The binder covers a patch of a Paenibacillus thiol-disulfide isomerase/thioredoxin that includes a tryptophan-bearing loop, an acidic helix and a neighbouring loop containing glycine and isoleucine. A 77-residue minibinder, it meets this surface with its second and third helices and the loop between them. All structures and outcomes here are computed predictions, plausible but never measured.

Target sequence: MNRIDNQQQFQDEIAQDKYTIMKFDATWCPDCKNLDRFIGDIVSEHKDKSFFAVDSEQFDTLAEKYDVRGIPSLLVFRNGQKLDHLHSKFAKTPTQIREYLNKLAVSSAGK

Starting binder: SPEEAEREHMRRLERVIREVFEEFAERWARKGPTEEDLRRFAEEFRRFFRRMKEYPPEDFRRMLMAFMEHFEREHLQ

Structure prediction before any mutation:
């Protein structure tokens, strides 16, 4: 999963006319490390979406702006707008992440 | 009341912080942290706390332990 390197990149990626998933994390975070062990396979199942990791400590102002409380959190963007937020307590297992992303794919397809 | 629940939650977090800091206190003292190390820790801990303060105390403890171990490994020596 590619990482966000600067604020301009974050703004450019969320502006795309496709779902962009921003995963907020931190290097010390054990739950984030556990998610990283399995999220790669899930990302490969959703090629219609863009996925980026965002270091919440390096980008503290973005984390505050978008109300990131726990980590890891998955935030969904499209056309410059935050559309949804998967809070950390619901982002712990492969099943939780797959079910969440599949609901987004179904909604997108049904429109 | 919601206000009493919030004060109780904060008391529990304060106890966890004390217990975890005591767990690391002797080991960190032996490493001889500089003033810069302590300033960095204070800044990083403020961000950690702001992010984690709504976690249940058991989860907060687990995350705080990991944060302390990471800081020690990366910055103290």
């Amino acid at each position: 999963m590619n990482r966000i390197d600067n604020q301009q990149q974050f703004q450019d990626e969320i502006a795309q006319d496709k779902y962009t998933i921003m995963k907020f994390d931190a290097t010390w975070c054990p739950d984030c490390k556990n998610l990283d062990r399995f999220i790669g396979d899930i990302v490969s199942e959703h090629k219609d979406k863009s996925f980026f990791a965002v270091d919440s400590e390096q980008f503290d102002t973005l984390a505050e702006k978008y109300d990131v409380r726990g980590i890891p959190s998955l935030l969904v963007f499209r056309n410059g707008q935050k559309l949804d937020h998967l809070h950390s307590k619901f982002a712990k297992t492969p099943t939780q992440i797959r079910e969440y992303l599949n609901k987004l794919a179904v909604s997108s397809a049904g429109k | 009341s919601p206000e009493e629940a919030e004060r109780e939650h904060m008391r529990r977090l304060e106890r966890v912080i004390r217990e975890v800091f005591e767990e690391f206190a002797e080991r960190w003292a032996r490493k001889g942290p500089t003033e810069e190390d302590l300033r960095r820790f204070a800044e990083e801990f403020r961000r950690f706390f702001r992010r984690m303060k709504e976690y249940p105390p058991e989860d907060f403890r687990r995350m705080l332990m990991a944060f302390m171990e990471h800081f020690e490994r990366e910055h103290l020596q």

The first variant changes binder phenylalanine 67, which rests against target Trp28, to tyrosine. Is the predicted effect on affinity positive, negative, or null?

Prediction: Null, so the starting design remains the running best. Tyr67 still meets target Trp28, while binder His70 loses its hydrogen bond to target Thr27. The ring seems to do the work, with the hydroxyl adding nothing.

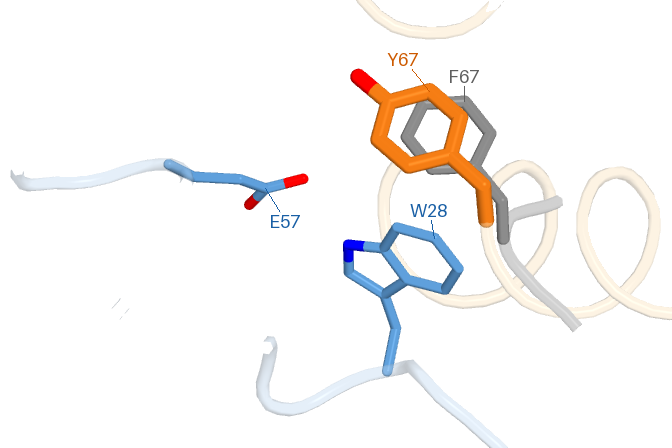
Phenylalanine 67 to tyrosine, with the old side chain gray, the new one orange, and target Trp28 and Glu57 blue. Here and below, any dashes link polar atoms that lie close in one sampled model; a bond that most other predictions lack is treated as absent in the text.

Binder Tyr55, in the loop, lies on target Gly70 and hydrogen-bonds to target Ser88 and the Ile71 backbone. Is binding expected to be tighter or looser after mutating tyrosine 55 to methionine?

Prediction: Tighter, and this becomes the running best. Met55 gives up both hydrogen bonds but stays on target Gly70, while binder Arg51 gains contact with target Ala63 and Val68 and a backbone-to-backbone hydrogen bond with Gly70. A slimmer, flexible side chain may let the two backbones settle together.

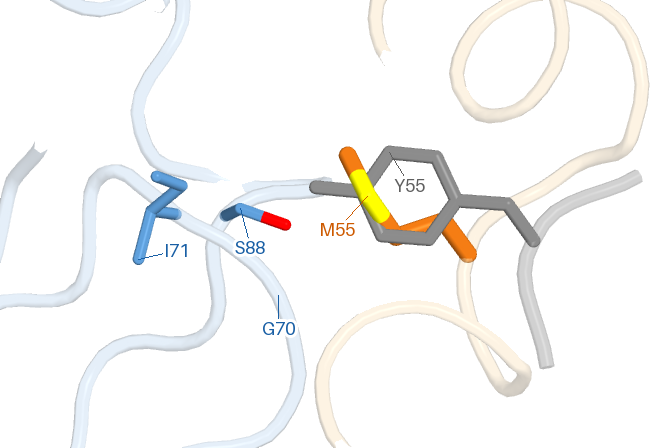
Tyrosine 55 to methionine, beside target Gly70, Ile71 and Ser88.

Binder Met63, on the third helix, nestles against target Trp28, Cys29, Pro30 and Asp31. For methionine 63 to arginine, in which direction does modelled binding move, if any?

Prediction: Sharply downward, and the mutation is dropped. The binder can no longer be placed reliably on the target, probably because burying a charge in this largely nonpolar spot is costly.

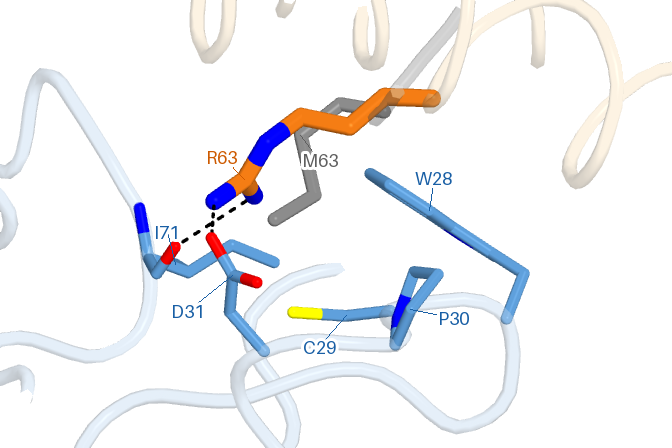
Methionine 63 to arginine, beside target Trp28, Cys29, Pro30 and Asp31.

The next variant combines arginine 50 to asparagine, proline 56 to glutamate, alanine 66 to methionine and histidine 70 to isoleucine. Binder Arg50 forms salt bridges with target Asp60 and Glu64, Pro56 touches target Lys89, Ala66 touches target Trp28 and Pro30, and His70 leans on the same tryptophan. Is the computed effect on affinity positive, negative, or null?

Prediction: Strongly negative, so none is kept. No dependable bound arrangement emerges. Lost salt bridges or crowding at binder position 66 could be responsible, but the mutations cannot be separated.

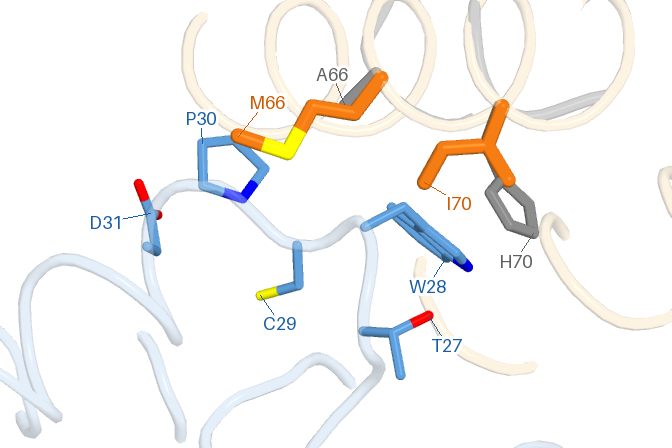
Alanine 66 to methionine and histidine 70 to isoleucine, overlaid on the earlier pose near target Thr27, Trp28 and Pro30.

Return to binder Met63, against the target stretch from Trp28 to Asp31. Tighter or looser predicted binding after methionine 63 to tyrosine?

Prediction: Neither, really, and methionine stays. Tyrosine keeps those contacts and adds hydrogen bonds to target Asp31 and the Ile71 backbone. A large neutral residue apparently fits, though its new bonds may only repay those lost with water.

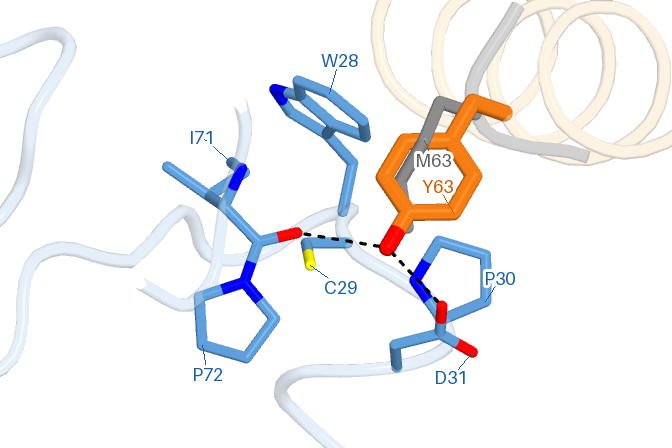
Methionine 63 to tyrosine, beside target Trp28, Asp31 and Ile71.

Binder Ala66, on the third helix, presses on target Trp28 and Pro30. For alanine 66 to glycine, which way, if at all, does predicted binding shift?

Prediction: Upward, giving a new running best. Gly66 only grazes those residues, and binder His70 regains its hydrogen bond to target Thr27. Glycine usually destabilizes helices, but removing the methyl group may relieve a tight fit here.

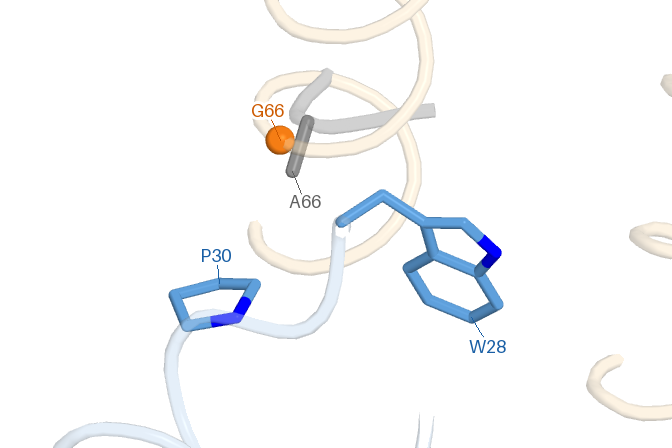
Alanine 66 to glycine, beside target Trp28 and Pro30.

Binder Arg51, on the second helix, forms salt bridges with target Asp60 and Glu64 and hydrogen bonds with the target backbone at Val68 and Gly70. Is the modelled effect of arginine 51 to glutamate positive, negative, or null?

Prediction: Strongly negative, so arginine stays. The binder finds no convincing docking position, most likely because the two target acids repel the new negative charge.

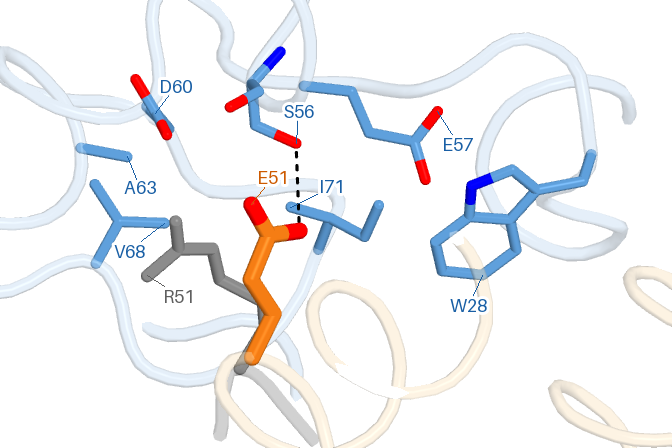
Arginine 51 to glutamate, near target Asp60, Ala63 and Val68.

Binder Arg12, on the first helix, has no lasting contact with the target. Should we expect tighter or looser binding after arginine 12 to glutamate?

Prediction: Neither, really, and the running best stands. Glutamate finds no partner either, so this charge reversal is presumably too remote to matter.

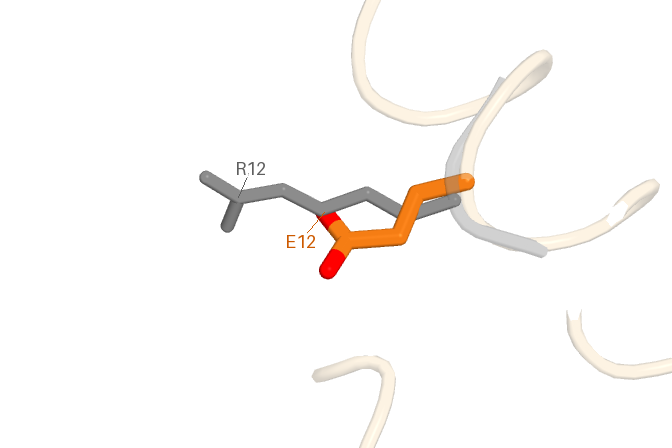
Arginine 12 to glutamate, with no target residue close enough to draw.

Now take glutamate 43 to arginine, glutamate 54 to aspartate, methionine 55 to asparagine and glycine 66 to alanine. Binder Glu43 has no regular partner, Glu54 pairs with target Arg69, Met55 covers target Gly70, and Gly66 skims target Trp28 and Pro30. In which direction, if any, does computed binding move?

Prediction: Steeply downward, and the set is discarded. Arg43 remains unengaged, Asp54 keeps the salt bridge, Asn55 trades packing for hydrogen bonds to target Ser88 and the Arg69 backbone, and Ala66 meets target Pro30. Lost nonpolar contact and the restored methyl may both contribute.

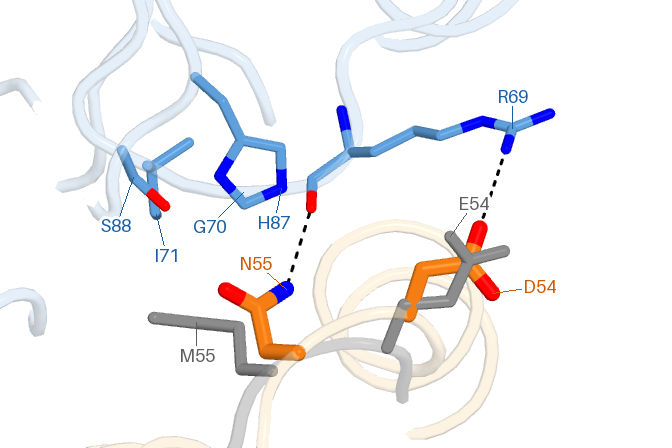
Methionine 55 to asparagine and glutamate 54 to aspartate, near target Arg69, Gly70 and Ser88.

Binder Phe48, Met63 and Phe67 surround target Trp28, while Arg51 pairs with target Asp60 and Glu64. Is the predicted effect of phenylalanine 48 to tyrosine, arginine 51 to histidine, methionine 63 to aspartate and phenylalanine 67 to aspartate positive, negative, or null?

Prediction: Strongly negative, and nothing carries forward. The complex has no well-defined arrangement. Placing two acids against the tryptophan is a plausible cause, though no mutation is isolated.

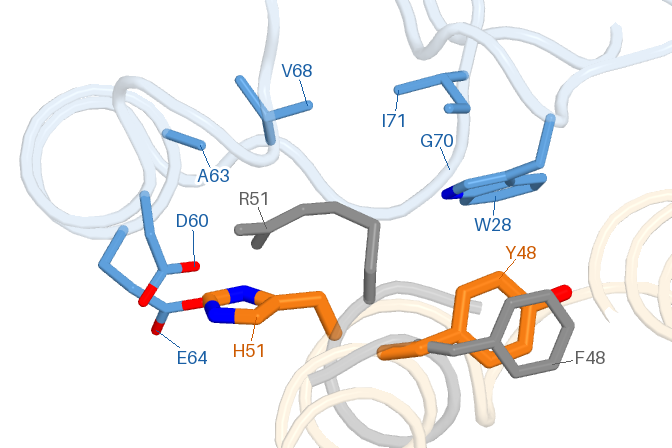
Arginine 51 to histidine and phenylalanine 48 to tyrosine, overlaid on the earlier pose near target Trp28, Asp60 and Glu64.

Binder Gly66 just brushes target Trp28 and Pro30. Tighter or looser modelled binding after glycine 66 to phenylalanine?

Prediction: Much looser, so glycine stays. The binder has no reliable seat on the target. Since glycine also outperforms alanine, there is probably too little room for a ring.

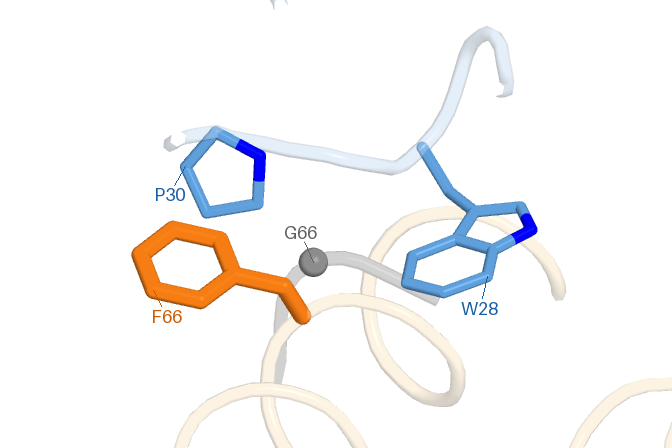
Glycine 66 to phenylalanine, beside target Trp28 and Pro30.

Consider glutamate 43 to arginine, glutamate 44 to arginine, methionine 52 to phenylalanine and proline 56 to aspartate. Of these binder residues, only Met52, on the second helix, now makes steady contact, with target Trp28, Gly70 and Ile71. Which way, if any, does expected binding go?

Prediction: Upward, and all four enter the running best. Arg44 forms a salt bridge with target Glu57, Phe52 keeps methionine's partners, and Arg43 and Asp56 remain unengaged. The new charge pair and a snugger aromatic fit are both candidate explanations.

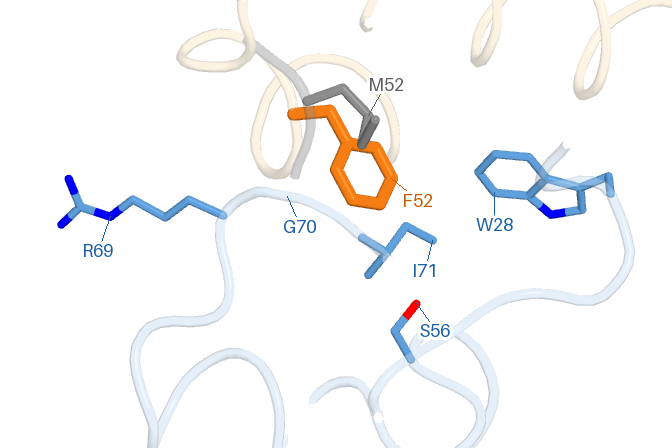
Methionine 52 to phenylalanine, beside target Trp28, Gly70 and Ile71.

Binder Arg51 now pairs with target Asp60 and Glu64, touches Ala63 and hydrogen-bonds to the Val68 backbone. Is the computed effect of arginine 51 to leucine positive, negative, or null?

Prediction: Null, and arginine is retained. Leucine makes only glancing contact, but binder Arg47 gains salt bridges with target Glu57 and Asp60. This neighbour may compensate, and leucine, unlike glutamate, brings no repulsion.

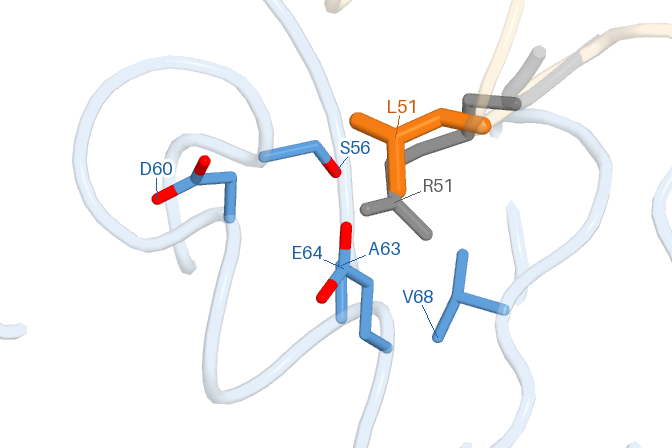
Arginine 51 to leucine, near target Asp60, Ala63, Glu64 and Val68.

Binder Arg50 and Arg51 both engage target Asp60, while Phe52 and Met55 share target Gly70. Tighter or looser predicted binding after arginine 50 to histidine, arginine 51 to lysine, phenylalanine 52 to methionine and methionine 55 to arginine?

Prediction: Much looser, leaving the running best unchanged. No trustworthy complex is modelled, so contacts cannot explain the result. Putting a charge at binder position 55 is one suspect.

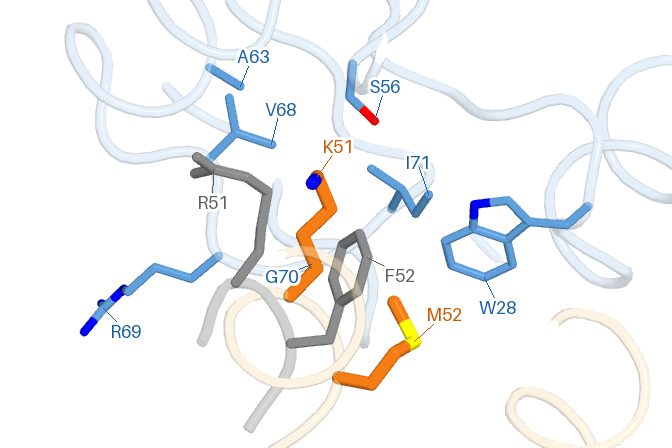
Arginine 51 to lysine and phenylalanine 52 to methionine, near target Trp28, Val68 and Gly70.

Another variant carries phenylalanine 48 to tyrosine, phenylalanine 52 to isoleucine, aspartate 59 to leucine and arginine 62 to alanine. Both binder rings touch target Trp28, while Asp59 pairs with target Lys92 and Arg62 with target Asp31. In which direction, if any, does modelled binding change?

Prediction: Far downward, and the variant is set aside. The binder shifts, with Tyr48 hydrogen-bonding to target Glu57, Ile52 losing steady contact and Met55 leaving target Gly70. Both salt bridges vanish too, and together these losses probably outweigh the new contacts.

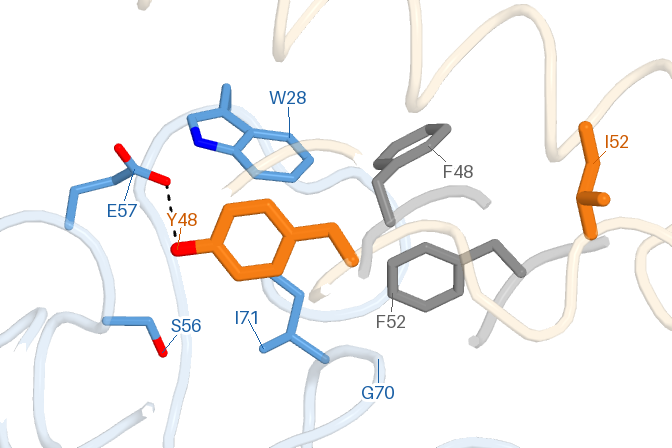
Phenylalanine 48 to tyrosine and phenylalanine 52 to isoleucine near target Trp28, Glu57 and Ile71, with the old binder overlaid on the new pose.

Binder Phe52 touches target Trp28, Gly70 and Ile71, Glu54 grazes target Arg69, Met55 lies on target Gly70, and Asp59 pairs with target Lys92 near Asp31. Is the predicted effect of phenylalanine 52 to arginine, glutamate 54 to aspartate, methionine 55 to leucine and aspartate 59 to valine positive, negative, or null?

Prediction: Null, so none is adopted. Arg52 hydrogen-bonds to the target backbone at Val68 and Arg69, Asp54 pairs with target Arg69, Leu55 covers target Arg69 and Gly70, and Val59 disengages. The added grip on this loop may offset the lost aromatic packing.

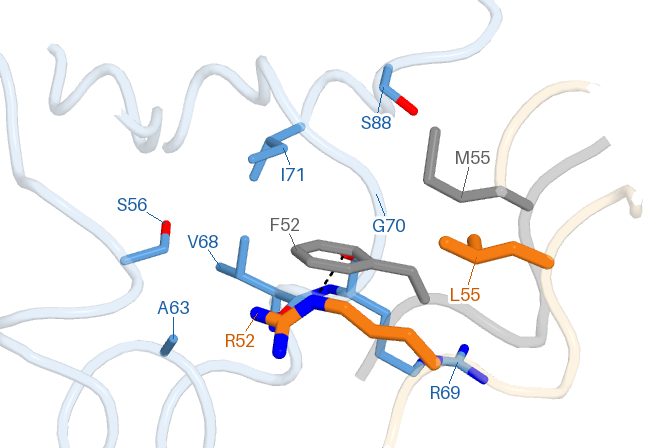
Phenylalanine 52 to arginine and methionine 55 to leucine, near target Val68, Arg69 and Gly70.

Binder Arg50 pairs with target Asp60, Glu54 brushes target Arg69, and Phe52 and Phe67 flank target Trp28. Tighter or looser computed binding after arginine 50 to lysine, phenylalanine 52 to leucine, glutamate 54 to aspartate and phenylalanine 67 to aspartate?

Prediction: Much looser, and the mutations are dropped. The binder's placement becomes uncertain. Aspartate at binder position 67 again accompanies a large loss, suggesting that an acid suits the tryptophan poorly, although it is never tested alone.

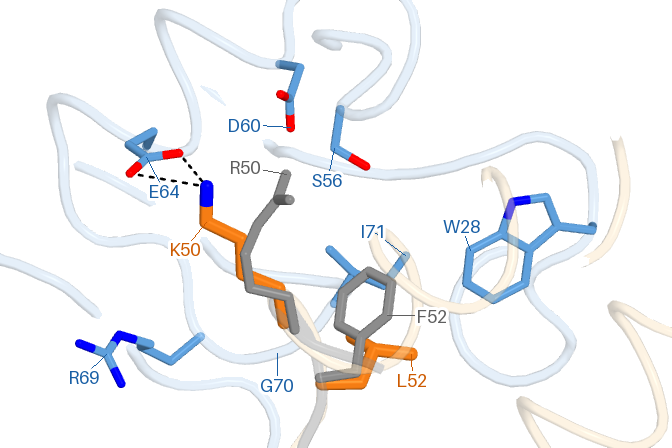
Phenylalanine 52 to leucine and arginine 50 to lysine, near target Trp28, Asp60 and Ile71.

The best design overall combines tyrosine 55 to methionine and alanine 66 to glycine with glutamate 43 to arginine, glutamate 44 to arginine, methionine 52 to phenylalanine and proline 56 to aspartate. It is predicted to bind far better than the start, with a confidently modelled interface.

Final binder: SPEEAEREHMRRLERVIREVFEEFAERWARKGPTEEDLRRFARRFRRFFRRFKEMDPEDFRRMLMGFMEHFEREHLQ

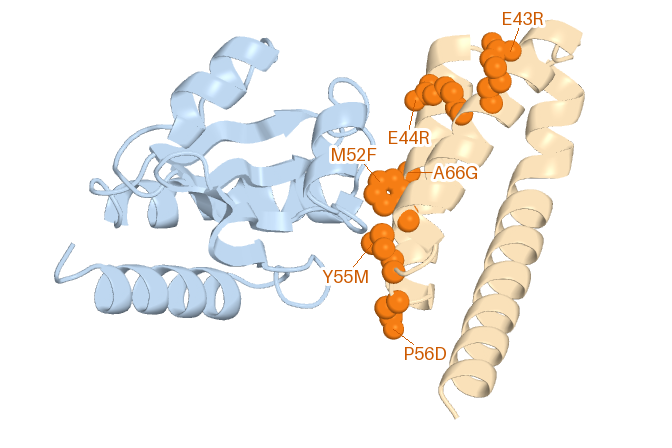
The final complex, with the target pale blue, the binder pale orange and side chains that differ from the start as orange spheres.

The predictions favor a binder that surrounds target Trp28 with large, uncharged side chains, here Phe48, Phe52, Met63, Phe67 and His70. Tyrosine is tolerated at binder positions 63 and 67, and arginine at 52 in one combination where it reaches the target backbone. Position 66 does best as glycine, and position 55 with a flexible nonpolar residue such as methionine over target Gly70.

Around this core, they favor complementary charges: binder Arg44, Arg50 and Arg51 facing the target acids Glu57, Asp60 and Glu64, Arg62 facing target Asp31, and Asp59 facing target Lys92. Not every pair is essential, since leucine can replace Arg51. The clearest things to avoid on the binder are glutamate at 51, arginine at 63 and bulk at 66. Combined mutations also warn, less certainly, against acids at 63 or 67 and polar or charged residues at 55.